# Design review: a minibinder for a Gemmatimonadota acylphosphatase

The target was an acylphosphatase from Gemmatimonadota, possibly a single domain of the full protein. Its binding site spanned helix, strand and loop residues, and the starting design was a helical minibinder of 93 residues.

Target sequence: MESIHIEIRGRVQGVGFRWFVVEKAEELSLAGWVRNTSHGSVEIAAAGQRDALERFEAAMKPGPRGARVEEVRRLAAITPDSLPARFEIVR

Starting binder sequence: MSEEEEERRWEYKKEFIRKYGLNPEYIESLKKKYMPGLTDLEADIVFDAVIEKYAENPGMSEEEVDEAVEEEGRIQQREKEREERRRRRRRHR

The helical part of the target's site offered charged R18, E23 and E26 alongside hydrophobic W19 and V22. Its strands contributed R11 and N36, and its loops supplied the Q13–G14–V15–G16 stretch, R65, G66, R86 and F87.

A script chose the substitutions, and each candidate was made from and compared with the best design so far, called the parent. All structures and outcomes here came from computed predictions of the interface, not from measurements of structure or affinity.

## Contacts with the target's R86 and central loop

The first candidate carried E6→R in binder helix 1, and predicted binding was essentially unchanged. The glutamate had only grazed target R86, and the arginine put a like charge near it. That apparent repulsion was tolerated, perhaps because the position was peripheral. The starting design remained the parent.

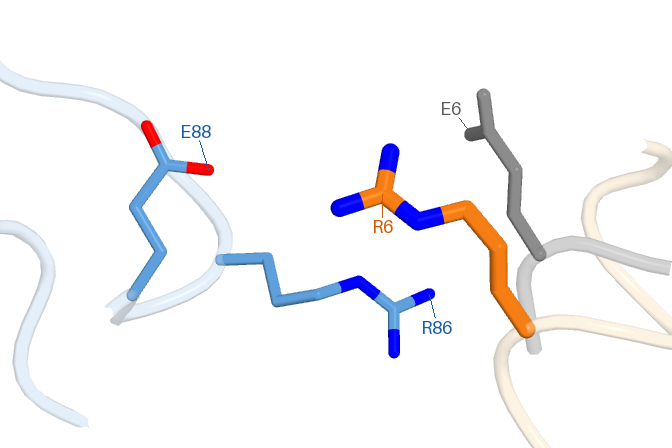
Binder E6→R beside target R86 and E88, with the old side chain in gray, the new one in orange and target residues in blue. In every panel, a dashed line is a polar contact in that particular model; the description keeps to bonds found in a majority of the models.

D44→S, in helix 3, made a far poorer predicted binder. The aspartate had formed a salt bridge with target R18, packed against it, and hydrogen-bonded to target N36 and the G14 backbone. Serine kept only the N36 bond. The shorter, neutral side chain probably could not tie the target's loop, helix and strand together as the carboxylate had.

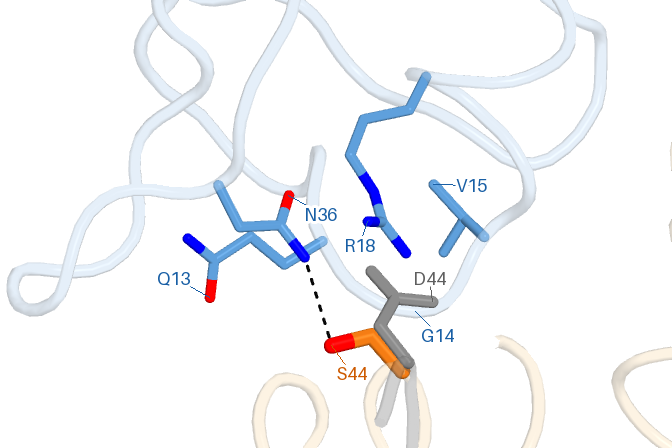
Binder D44→S among target Q13, G14, V15, R18 and N36.

With W10→M in helix 1 and D40→Q in helix 3, predicted binding was greatly reduced. Binder W10 had rested against target V22 and R86 and hydrogen-bonded to E26, while binder D40 had lain against target Q13 and G14. The candidate could not be placed reliably on the target. Methionine lacks tryptophan's broad ring and hydrogen-bond donor, but either substitution could have caused the loss.

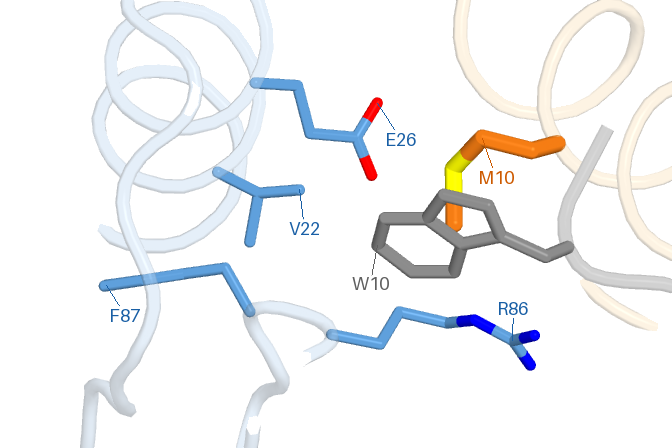
Binder W10→M with target V22, E26, R86 and F87.

## The junction of helices 1 and 2, and the binder's acidic contacts

Y20→L, near the end of helix 1, gave a better predicted binder and became the parent. Neither tyrosine nor leucine made a steady contact with the target, so the contacts did not explain the gain. An effect on the binder's own packing was one possibility.

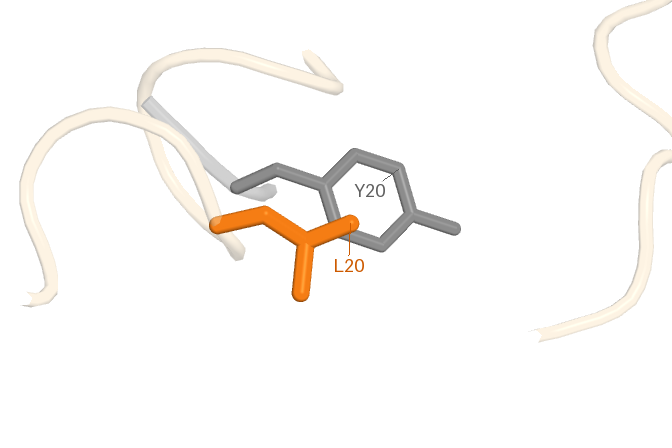
Binder Y20→L, with no target residue near enough to be drawn.

Combining I27→L in helix 2 with D40→V sharply reduced predicted binding. In the parent, I27 had touched target V15, and D40 the neighboring Q13 and G14. No dependable pose emerged for the candidate. Both substitutions faced the same target loop and may have spoiled the fit there, but their effects could not be separated.

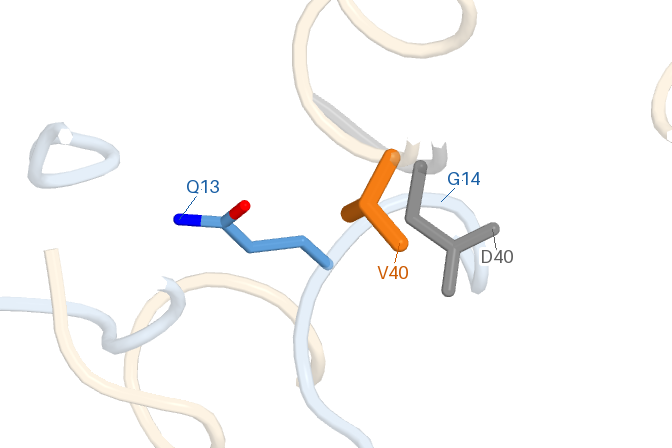
Binder D40→V near target Q13 and G14, with the candidate laid onto the parent's pose.

The candidate with P24→E in helix 2 and D48→N in helix 3 was a much poorer predicted binder. The proline had packed against target R65, and the aspartate had formed a salt bridge with target R18. The new pose was too uncertain to interpret. Losing either the rigid ring or the negative charge could plausibly have done the damage.

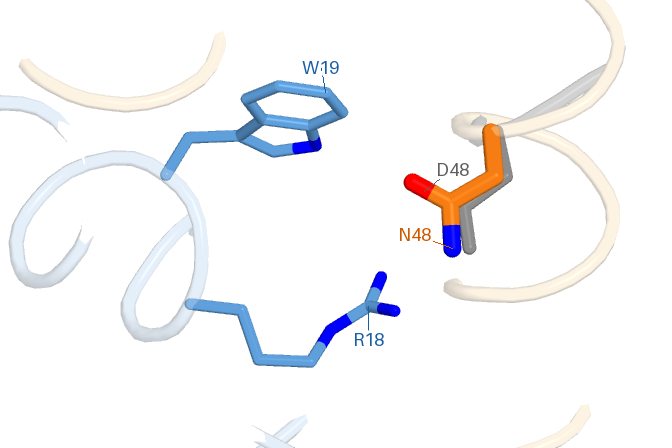
Binder D48→N near target R18 and W19, with the candidate laid onto the parent's pose.

K13→Q in helix 1, together with E25→D in helix 2, reduced predicted binding. Binder position 13 had no steady target contact before or after. Binder E25 had formed a salt bridge with target R65, which the shorter aspartate scarcely reached. Lost reach was a reasonable explanation, although E25→D was not tested alone.

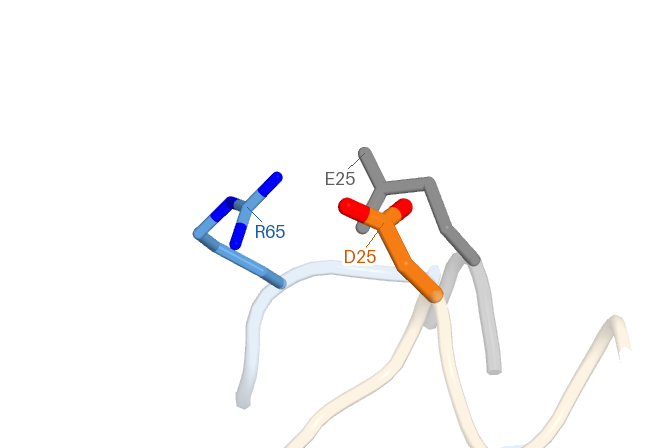
Binder E25→D beside target R65.

## Packing around the target's F20 and Q13–G16 loop

Predicted binding held about level with L22→F, at the end of helix 1. Leucine had contacted target F20, whereas phenylalanine also reached W19 and E23. The wider contact brought no evident benefit, and the parent was kept.

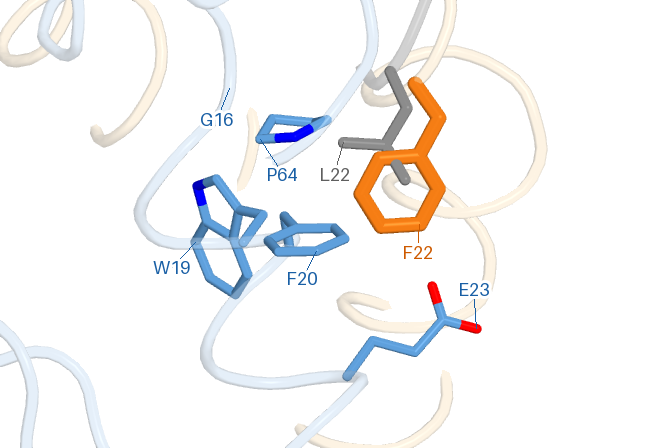
Binder L22→F with target G16, W19, F20, E23 and P64.

L22→Y paired with D44→A produced a far poorer predicted binder. No trustworthy pose showed whether tyrosine kept leucine's contact with target F20. Alanine could supply none of the aspartate's polar bonds to target G14, R18 and N36. The earlier serine result made D44→A the likelier cause, without clearing the tyrosine.

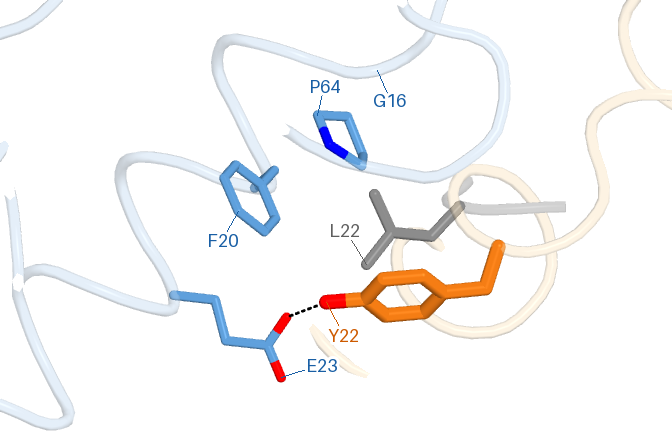
Binder L22→Y with target G16, F20, E23 and P64.

L41→A, in helix 3, left predicted binding about the same. Leucine had packed against target Q13 and N36, while alanine only brushed Q13, suggesting that this packing was dispensable. The parent stayed as it was.

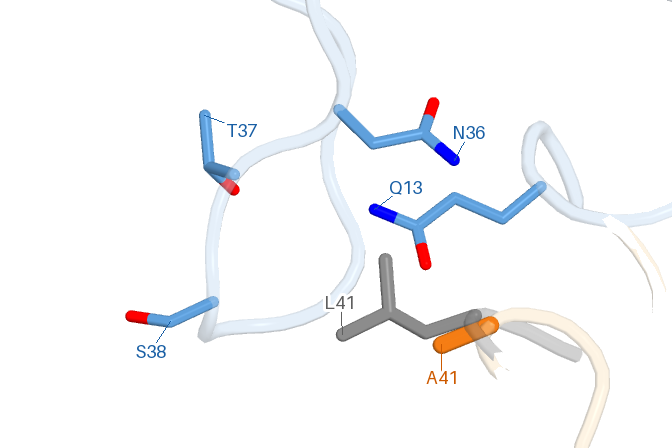
Binder L41→A near target Q13, N36, T37 and S38.

The adjacent substitutions G21→F and L22→E improved predicted binding, and both were carried forward. Glycine had hardly met target G16, whereas phenylalanine lay against both V15 and G16. Binder position 22 exchanged its packing on target F20 for a glancing contact with R65, and binder E25 lost its salt bridge to that arginine. A target glycine leaves backbone exposed for a ring to cover, which may have outweighed those losses, but neither substitution was isolated.

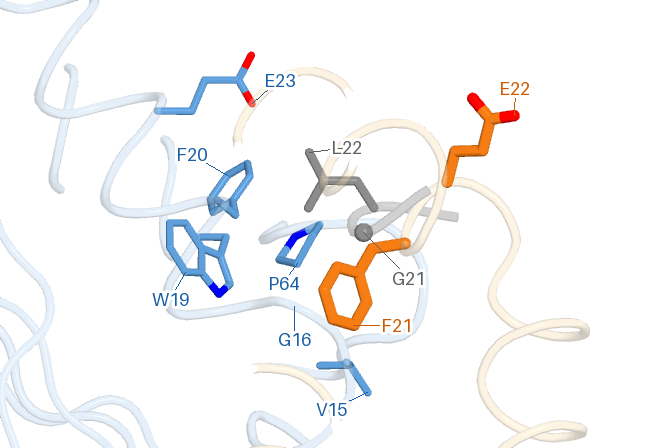
Binder G21→F and L22→E with target V15, G16, W19, F20, E23 and P64.

Predicted binding fell steeply with D40→K. The aspartate had fitted against target Q13 and G14. Lysine kept the Q13 contact, lost G14 and brought a positive charge near target R11, while binder K31 ceased to sit close to that arginine. Repulsion probably contributed. The candidates with neutral glutamine or valine here had also fared badly, consistent with a preference for aspartate itself, although both carried a second substitution.

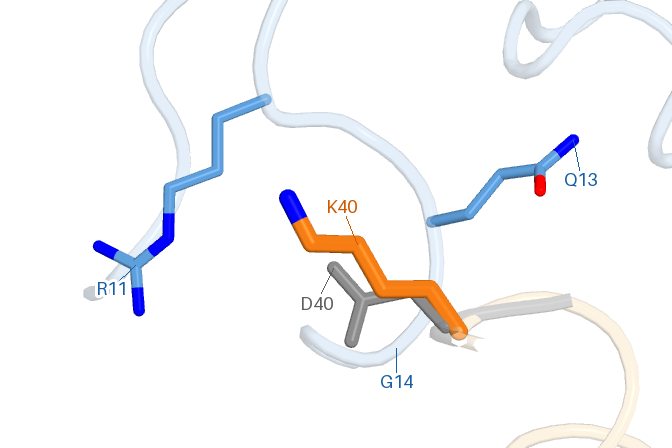
Binder D40→K beside target R11, Q13 and G14.

## The surfaces around the target's W19 and R11

I17→A in helix 1, combined with L41→A, yielded a better predicted binder that became the parent. Binder A17 still touched target W19, as isoleucine had, while A41 gave up leucine's packing on target Q13 and N36 and only skimmed Q13. Binder K13 and K14 now packed against target W19, and K14 also against V22. Binder R18 lost its salt bridge to target E23, and binder D40 its contact with target G14.

Because L41→A alone had been neutral in an earlier parent, the smaller residue at 17 may have let helix 1 settle against the target helix. A joint effect of the two alanines remained possible.

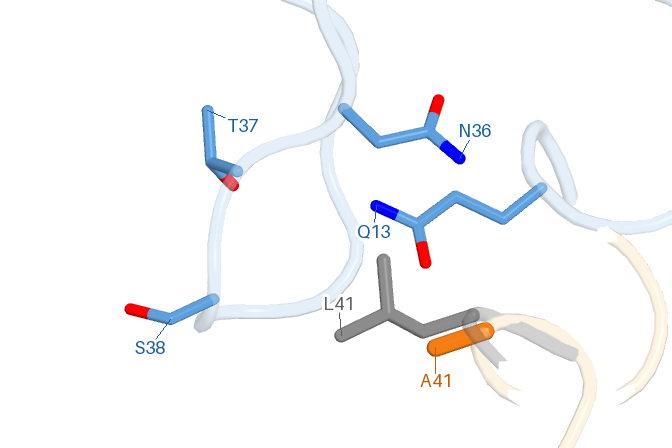
Binder L41→A with target Q13, N36, T37 and S38.

The candidate carrying A17→V and E22→F was a poorer predicted binder. Valine retained the contact with target W19, and position 22 went from grazing target R65 to making a backbone hydrogen bond with it. Binder R18 regained its salt bridge to target E23. However, binder K14 lost its packing on target W19 and V22, and binder K31 its packing on target G14. This partial reversal fitted the idea that bulk at 17 displaced helix 1, though the phenylalanine could also have contributed.

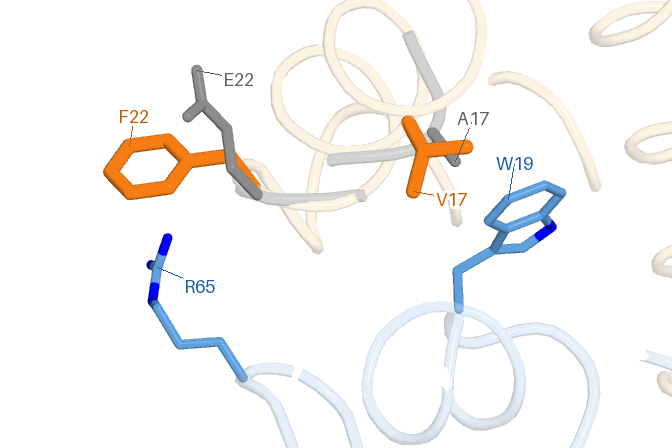
Binder A17→V and E22→F with target W19 and R65.

E28→D, in helix 2, made no appreciable difference to predicted binding and was not retained. Both acids formed a salt bridge with target R11, so this pairing apparently tolerated a shorter side chain.

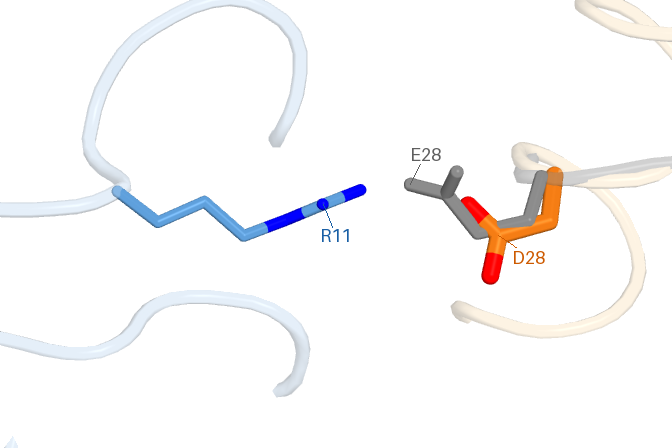
Binder E28→D beside target R11.

With F21→Y, predicted binding was effectively unchanged. Tyrosine covered target V15 and G16 as phenylalanine had, and binder D40 recovered its contact with target G14. The shared ring seemed sufficient, with no clear gain from the hydroxyl, and the parent kept F21.

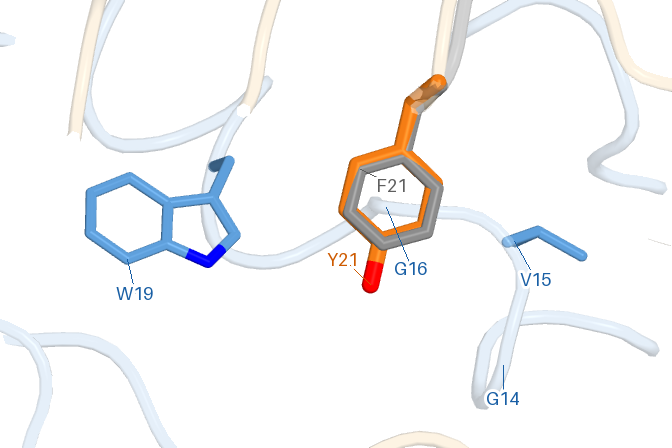
Binder F21→Y with target G14, V15, G16 and W19.

K13→A gave a predicted binder comparable to the parent and was not carried forward. Alanine touched target W19 as lysine had, suggesting that the long, charged side chain was unnecessary. Elsewhere, binder D48 gained a hydrogen bond to target W19, and binder E11 came near the like-charged target E26.

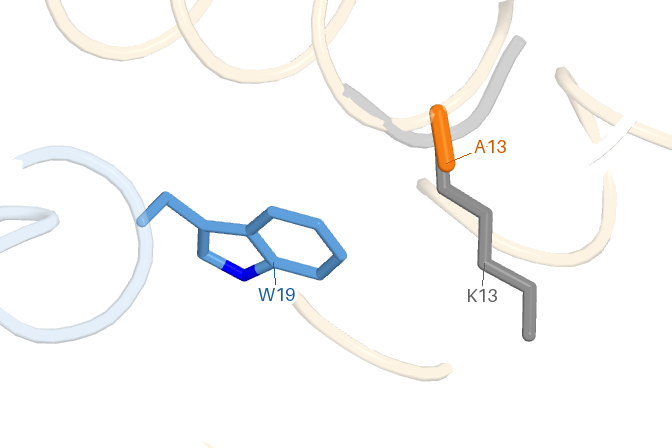
Binder K13→A beside target W19.

## The whole interface

The best design was the candidate that introduced I17→A and L41→A, having inherited Y20→L, G21→F and L22→E. It was a far better predicted binder than the start, and its interface was modelled with confidence.

Final binder sequence: MSEEEEERRWEYKKEFARKLFENPEYIESLKKKYMPGLTDAEADIVFDAVIEKYAENPGMSEEEVDEAVEEEGRIQQREKEREERRRRRRRHR

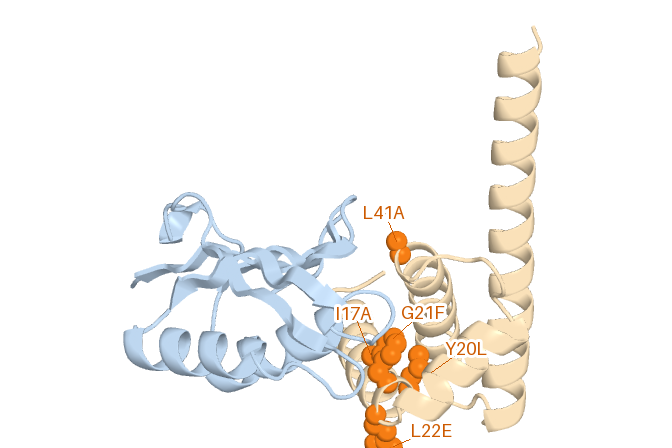
The final complex, with the target in pale blue, the binder in pale orange and side chains that differ from the start as orange spheres.

The predictions favored an acidic face on binder helix 3. The clearest cases were D44, linking target G14, R18 and N36, and D40, beside target Q13, since a single substitution at either greatly reduced predicted binding. Binder D48 also paired with target R18, but was changed only alongside another residue. On helix 2, either acid at position 28 suited target R11.

For packing, the predictions favored designs with an aromatic ring at binder position 21, over target V15 and G16, and a small residue at 17, against target W19. Both preferences were inferred from paired substitutions. Binder W10 and K14 combined packing on target W19 and V22 with polar bonds to E26, and binder P24 met target R65 and G66, although their individual contributions were not established. Leucine was preferred to tyrosine at binder position 20 despite making no steady contact, while positions 6, 13, 22 and 41 tolerated change.

The predictions argued against removing the carboxylate at binder position 44, placing a positive charge at 40 and, less certainly, adding bulk at 17. They favored keeping the acidic contacts intact while fitting closely around the target's W19 and Q13–G16 loop.